Tuning a minibinder against an Acer CTLH domain-containing protein

The surface in question is a helix and the loop leading into it, on a CTLH domain-containing protein from Acer. It mixes oily methionines and an aromatic patch with charged side chains. A 63-residue minibinder covers it with two helices.

Target sequence: MGSVEEERSLLEEGLTQLLEFALCYLEKSKFHSDDFTMQEELIYLILQFLDEENFKETLHKLELETKVYFDMDYVVECMINRKWDHVEKYLSAFTKMDDNRYSMDVFSRIQKQKHFEAVYRQEKHPSNPEKGHECDATILKMLLEENPILQEKLKFPSIDKSRLKKLIKQAHEGRSSPALNGDGVPKNRKEIL

Starting binder: NDEELDFMNEFLEFLDEYFEAMVKNSDKMSEEEREEMEAQFEKEHDRFIDKYFDYKKKKKKKK

The two are predicted to dock like this:
């Protein structure tokens, strides 16, 4: 934990460079995806970067705050590790209990599991928590996959992982490219695409 | 809105009753008895959810 300030600083610098380059790339490109806005495309690029660099806590916090992508693998991992408060907080960013039958079913089953595990830890000899936990996780995953509010957010778009690193590198070099800009030779933007 | 609260209170009471029965009987319950209790949970759980959203569907049609 002593390096949290260093990790935060590196993340902030990387995000700033990523934002600058992605916006510049999107402005130069006539390529449009009908499925995404320019901001959503940028958010997905940032999410991919955080995942590749293994910044998992920041990744999931950004997923929760931006609400463009519902990370089922993260939610299932939280369920398996019995982090039900994390599951509730994350899910609440995307849907409310009374939005539809799938949301009510999921939230009530989460409460069932939290209650059972609290009682098991404090007052009772073991039932088989692994059997009950596995059953609930499978049912919960199916309910989340069938939830119409979540369905369009379950897909992570296909983004070339190397494109992001190239964009960051090009933005950094463009910021440090003294001779080409000073020579008066125009830089052909199409060569960058 | 008062009727929605009544449904939700009924649902929460059902959950509390189920949880209390599980705690009270967990040490004495056979595997078959546990499976029967879980099957009853699934039936009543679906029944309450169906009632709630059937009510909301009818309320929307009146508007």
């Amino acid at each position: 934990m002593g390096s949290v300030e260093e990790e935060r600083s590196l993340l902030e610098e990387g995000l700033t460079q990523l934002l600058e380059f992605a916006l510049c790339y999107l402005e130069k490109s006539k390529f449009h995806s009908d499925d995404f806005t320019m901001q959503e495309e940028l958010i997905y690029l940032i999410l991919q970067f955080l995942d590749e660099e293994n910044f998992k806590e920041t990744l999931h916090k950004l997923e929760l705050e931006t609400k463009v992508y519902f990370d089922m693998d993260y939610v299932v991992e939280c369920m398996i590790n019995r982090k039900w408060d994390h599951v509730e907080k994350y899910l609440s960013a995307f849907t409310k209990m009374d939005d539809n039958r799938y949301s009510m079913d999921v939230f009530s089953r989460i409460q069932k599991q939290k209650h059972f595990e609290a009682v098991y830890r404090q007052e009772k000899h073991p039932s088989n928590p692994e059997k009950g936990h596995e059953c609930d996780a499978t049912i919960l995953k199916m309910l989340l996959e069938e939830n119409p509010i979540l369905q369009e957010k379950l897909k992570f778009p296909s983004i070339d992982k190397s494109r992001l690193k190239k964009l960051i590198k090009q933005a950094h070099e463009g910021r440090s490219s003294p001779a080409l800009n000073g020579d008066g030779v125009p830089k052909n933007r199409k060569e960058i695409l | 809105n008062d009727e929605e609260l009544d449904f939700m209170n009924e649902f929460l009471e059902f959950l509390d009753e189920y949880f209390e029965a599980m705690v009270k009987n967990s040490d004495k319950m056979s595997e078959e008895e546990r499976e029967e209790m879980e099957a009853q949970f699934e039936k009543e759980h679906d029944r309450f959810i169906d009632k709630y959203f059937d009510y909301k569907k009818k309320k929307k049609k009146k508007k």

All structures and changes in binding described here are computed predictions, unconfirmed by measurement.

Residues numbered up to 63 below belong to the binder, and those from 97 upward to the target. Initially, the binder's first helix lays hydrophobic side chains from Met97 to Val119, while its second covers Met104 and forms salt bridges with Asp98, Arg101 and Arg109. Each variant makes two replacements in the reference, the best design so far.

What happens with Y18M and I49N? The pair is predicted to be strongly deleterious. Tyr18 rests on the target's Lys112, and Ile49 against Arg101, Met104 and Asp105. The variant cannot be placed reliably, so its contacts are unknown, but a polar asparagine may cover Met104 poorly.

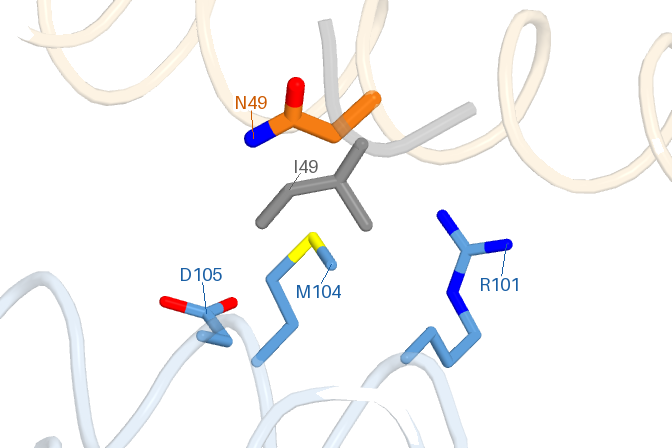
I49N overlaid on the earlier pose, with the old side chain gray, the new one orange, and target Arg101, Met104 and Asp105 blue. Here and below, any dashes link polar atoms that lie close in one sampled model; the discussion ignores those that don't recur across predictions.

How do E4M and F19H fare? Predicted affinity increases, and both enter the reference. In the first helix, Glu4 had no lasting contact, whereas Met4 reaches Met97, Asp98 and Met104. His19 lies on Phe116 and Val119, where Phe19 met Lys112 and His115. The binder shifts, bringing Leu15 onto His115 and moving Tyr18 from Lys112 to Phe116. Added hydrophobic packing at either site could explain the gain.

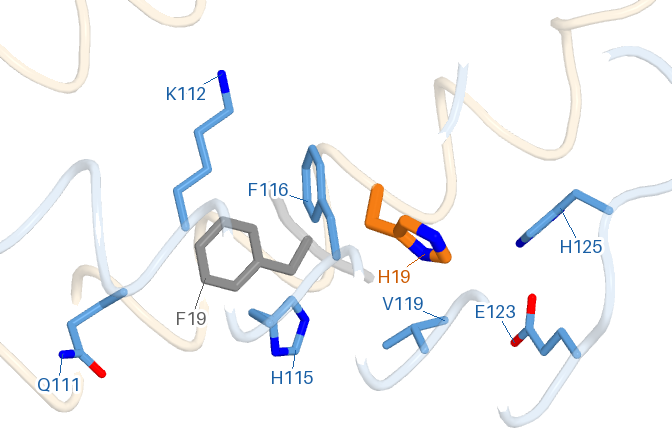
F19H with target Lys112, His115, Phe116 and Val119.

What about F7L with F41H? This variant is far inferior by the score. Phe7 covers Met97, Met104 and Ser108, but leucine holds none of them steadily. Histidine only grazes Lys112, against which Phe41 was packed. The pose moves and Met4 loses its contacts. Large nonpolar rings may fill these sites better.

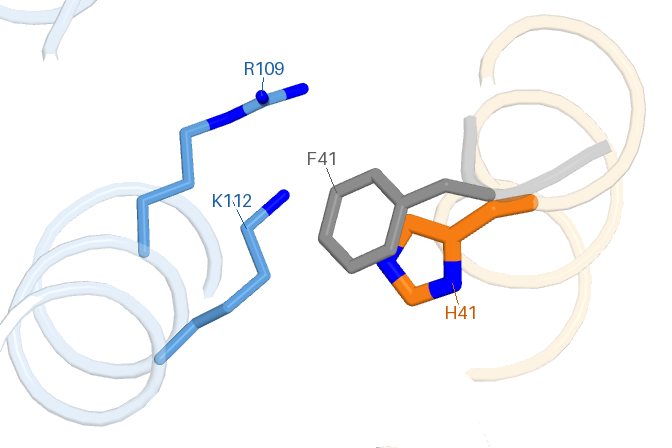
F41H with target Arg109 and Lys112.

Do L5E and D27S make a difference? They are computed to be favorable and are carried forward. Neither first-helix position has a steady target partner before or after, so direct contacts do not explain the result. Elsewhere, Phe11 gains Lys112 and His19 hydrogen bonds to Glu123, while His45 loses its packing against Ser108.

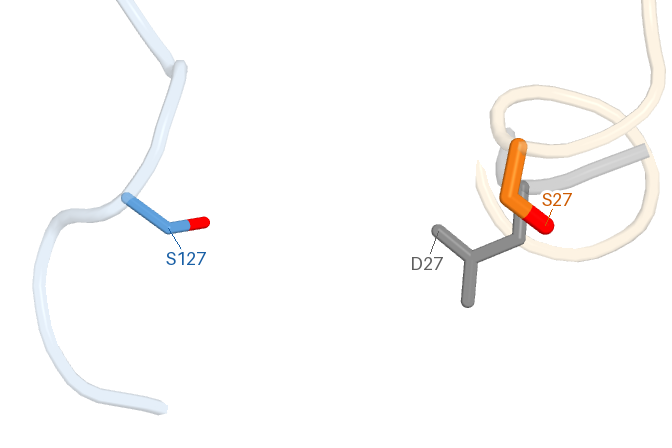
D27S with target Ser127.

What follows from F11L and E35A? Predicted affinity decreases sharply. Phe11 spans Ser108 and Lys112, but leucine keeps only Ser108, and nearby Phe7 and Met8 lose contacts too. Position 35 stays off the target. The missing ring is the likelier cause, although an effect of Ala35 on the binder itself remains possible.

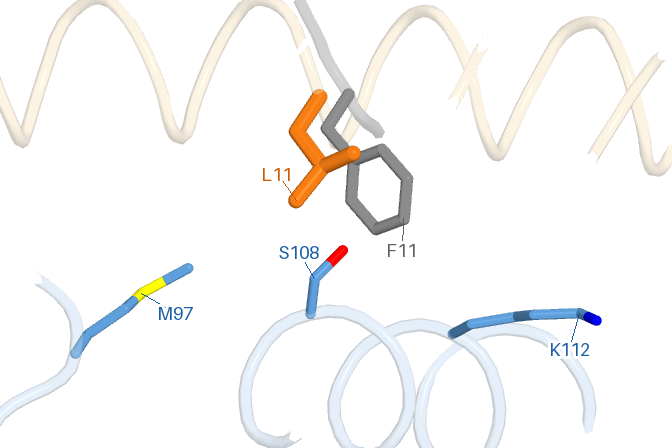
F11L with target Met97, Ser108 and Lys112.

How does the interface respond to L15E and K56Y? The change is computed to be highly unfavorable. Leu15 sits among Lys112, His115 and Phe116; glutamate gains a salt bridge to Lys112 but gives up His115. Tyr56 leans on Asp98 and Met104, replacing lysine's salt bridge and backbone hydrogen bond to Asp98. The new contacts may not repay those losses or the cost of putting a charge beside Phe116.

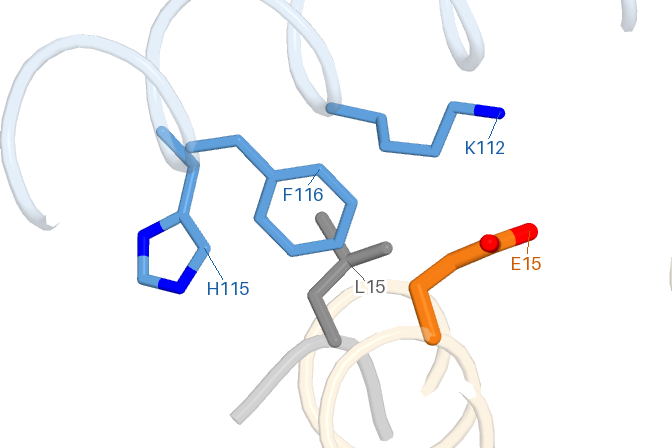
L15E with target Lys112, His115 and Phe116.

And E38R with K56A? The variant is inferior by the score. Arg38 merely brushes Glu134, where Glu38 had no steady partner. Alanine cannot reach Asp98, and Met4 and Phe7 lose some packing. Both replacements of Lys56 remove its bonds to the target loop, suggesting that these are useful.

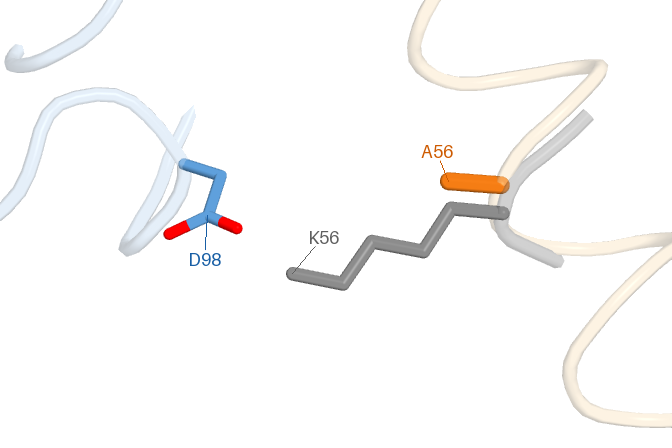
K56A with target Asp98.

What do D16N and H45Q bring? Together they are predicted to be very deleterious. Asp16 hydrogen bonds to His115, which asparagine hardly touches. His45 lies against Asp105 and Arg109 and hydrogen bonds to Ser108; glutamine bonds to Asp105 instead, touching Ser108 but leaving Arg109. The bond from His19 to Glu123 also disappears. Geometry seems to matter beyond polarity alone.

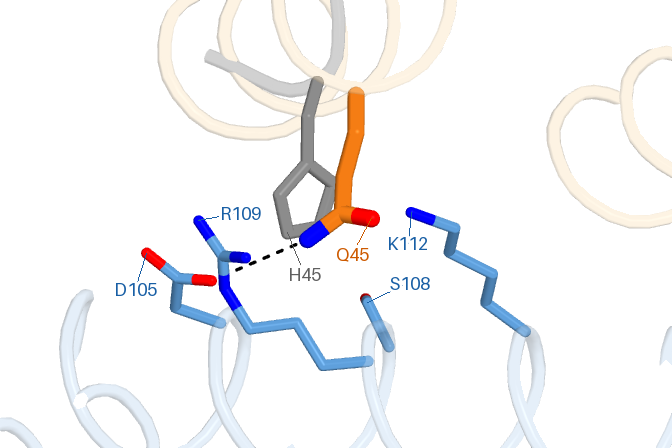
H45Q with target Asp105, Ser108 and Arg109.

Where do L12Y and Y18V lead? They are predicted to be neutral, and the reference stands. Tyr12 keeps leucine's contact with His115 and adds a hydrogen bond to Gln111, while Val18 still meets Phe116. Both sites may tolerate a change of size, or their effects may cancel.

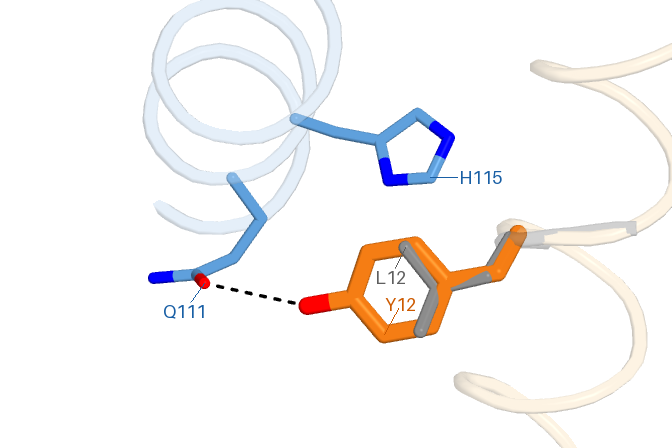
L12Y with target Gln111 and His115.

How about M8H and H45I? Predicted affinity decreases greatly. In the reference, Met8 touches Met97 and Gln111, and His45 bonds to Ser108. No dependable pose emerges for the variant. Isoleucine cannot make that hydrogen bond, and histidine is more polar and less flexible than methionine, so either could contribute.

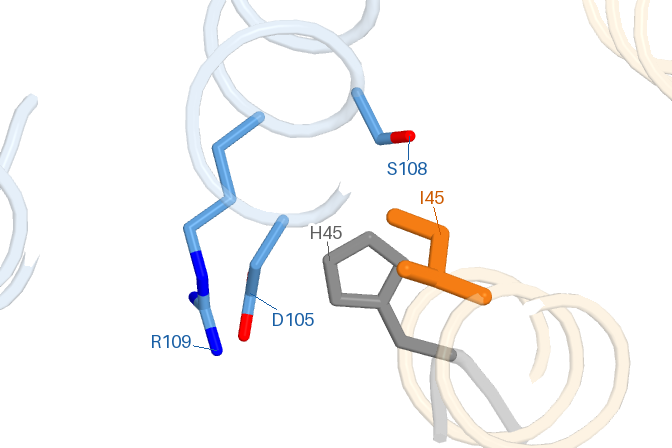
H45I with target Asp105, Ser108 and Arg109.

What is the effect of E42D and D50Y? It is computed to be unfavorable. The shorter Asp42 retains the salt bridge to Arg109. Tyr50 packs against Arg101 and hydrogen bonds to it, but lacks the charge pairing of Asp50. That loss, along with Phe11 leaving Lys112, may explain the decline.

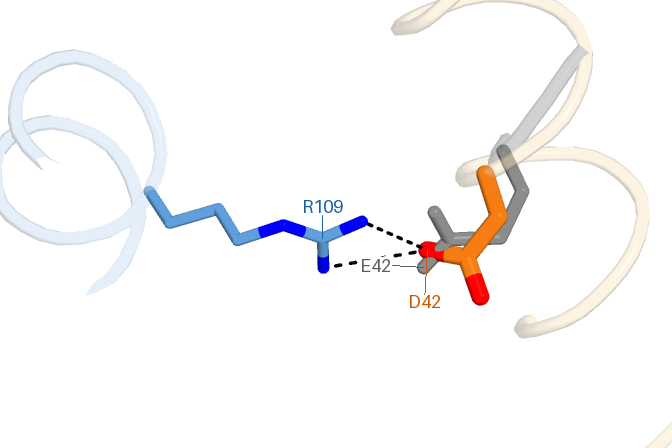
E42D with target Arg109.

How do D50L and F53A compare with the reference? They are much inferior by the score, and the binder's placement becomes uncertain. Leucine cannot form the salt bridge to Arg101, while alanine removes a ring that covered Asp98, Asn100, Arg101 and Met104. This end of the second helix plausibly serves as an anchor.

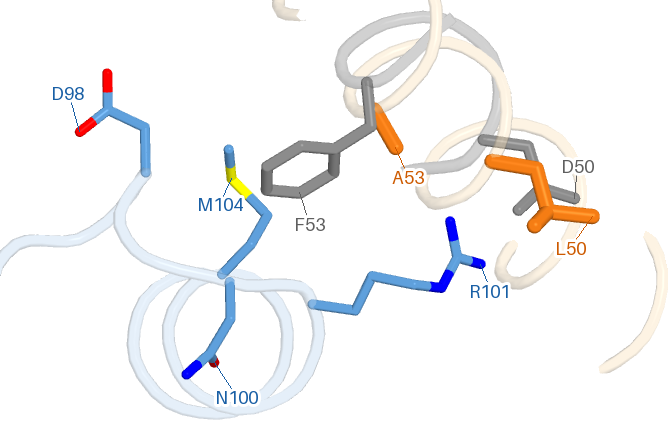
F53A and D50L overlaid on the earlier pose, with target Asp98, Asn100, Arg101 and Met104.

What comes of V23L and F41Y? A large decrease in affinity is predicted. Val23 has no steady contact in the reference, and leucine only skims Val119 and Glu123. Tyr41 meets Lys112 as phenylalanine did, yet Phe7 and Phe11 lose packing. Extra bulk may disturb the fit, but the local contacts offer no clear explanation.

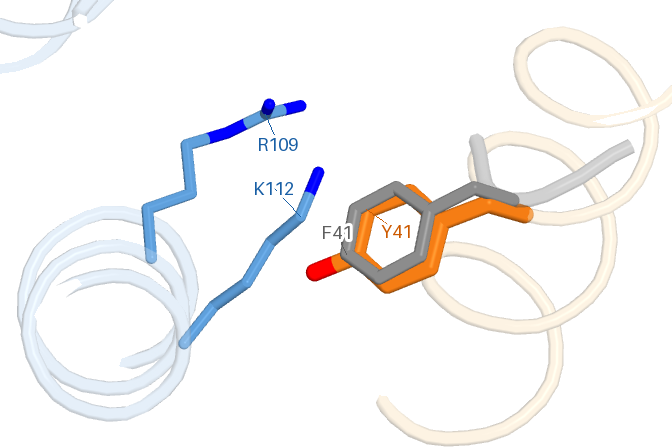
F41Y with target Arg109 and Lys112.

And Y18I with F53L? This pair is computed to be strongly unfavorable. It removes the rings lying on Phe116 and on the patch from Asp98 to Met104, and yields no trustworthy pose. Since valine at 18 appeared in a neutral variant, suspicion falls mainly on the loss of Phe53, though no variant isolates it.

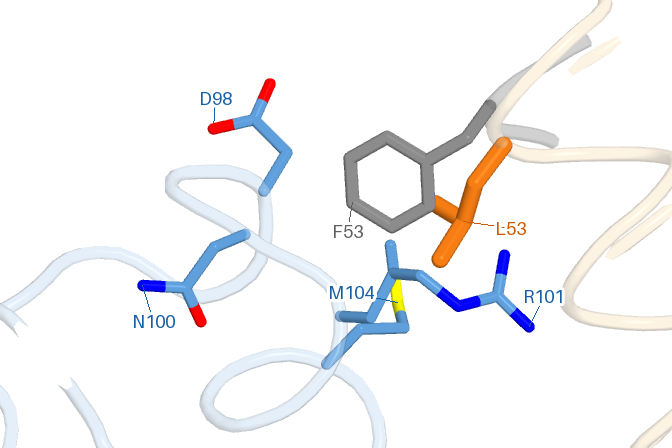
F53L overlaid on the earlier pose, with target Asp98, Asn100, Arg101 and Met104.

What changes with M8T and D46E? Predicted affinity decreases. Threonine loses Met8's contacts with Met97 and Gln111, probably for lack of reach, and Phe7 and Phe11 each shed a contact. Asp46 sits near the like-charged Asp105; glutamate keeps that charge and makes only a glancing contact with Arg101.

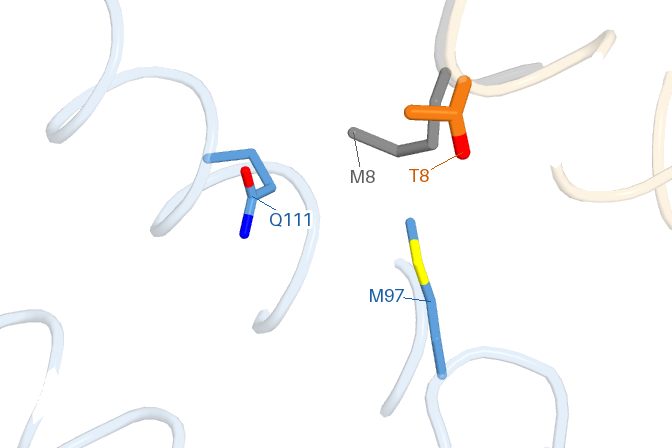
M8T with target Met97 and Gln111.

How do Y18F and D46Q perform? The score is essentially level, so neither is kept. Phe18 rests on Phe116 as tyrosine did, suggesting that the hydroxyl is dispensable. Gln46 exchanges the like-charge pairing with Asp105 for a hydrogen bond, but Phe11 loses Lys112, perhaps offsetting any benefit.

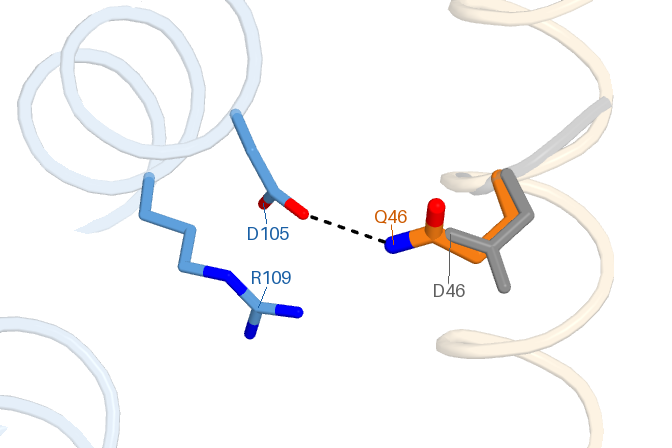
D46Q with target Asp105 and Arg109.

What results from L15V and H19V? They are predicted to be beneficial, and the variant becomes the reference. Val15 keeps Lys112 but releases His115 and Phe116. Val19 now covers all three, giving up histidine's contact with Val119 and bond to Glu123. The binder shifts, with Met4 leaving the target as Met8 gains Met104 and Phe11 gains both Met97 and Met104. The two compact side chains may let the first helix settle better.

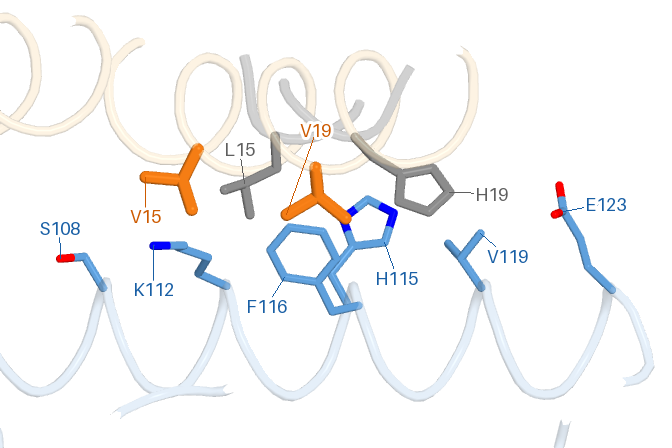
H19V and L15V with target Lys112, His115, Phe116, Val119 and Glu123.

This is the best design overall, far superior to the start by the score, with a confidently predicted interface. It carries E4M, L5E, L15V, F19V (by way of histidine) and D27S.

Final binder: NDEMEDFMNEFLEFVDEYVEAMVKNSSKMSEEEREEMEAQFEKEHDRFIDKYFDYKKKKKKKK

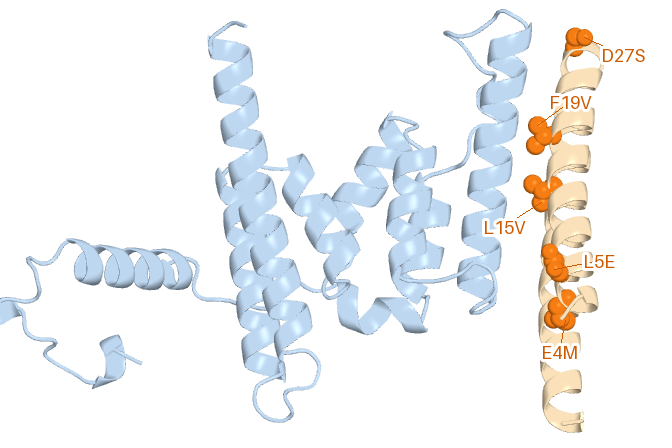
The final complex, with the target pale blue, the binder pale orange and side chains that differ from the start as orange spheres.

The predictions favor a largely hydrophobic face on the binder's first helix: a long Met8 and an aromatic Phe11 over the target's Met97 and Met104, and compact valines at 15, 19 and 23 along the stretch from Lys112 to Tyr120. Asp16 adds hydrogen bonds to Gln111 and His115. On the second helix, they favor Phe41 against Lys112, His45 bonding to Ser108, and nonpolar Ile49 and aromatic Phe53 over Arg101 and Met104. Around these belong acids at 42 and 50 for Arg109 and Arg101, and Lys56 for Asp98.

Because replacements came in pairs, individual preferences remain inferences. The predictions argue against removing the rings at 7, 11 or 53, adding polarity at 41 or 49, charging position 15, or replacing Met8, His45, Asp50 or Lys56. Positions 12, 18 and 46 look more forgiving. Overall, they favor side chains that preserve packing along both helices over those that add one bond at its expense.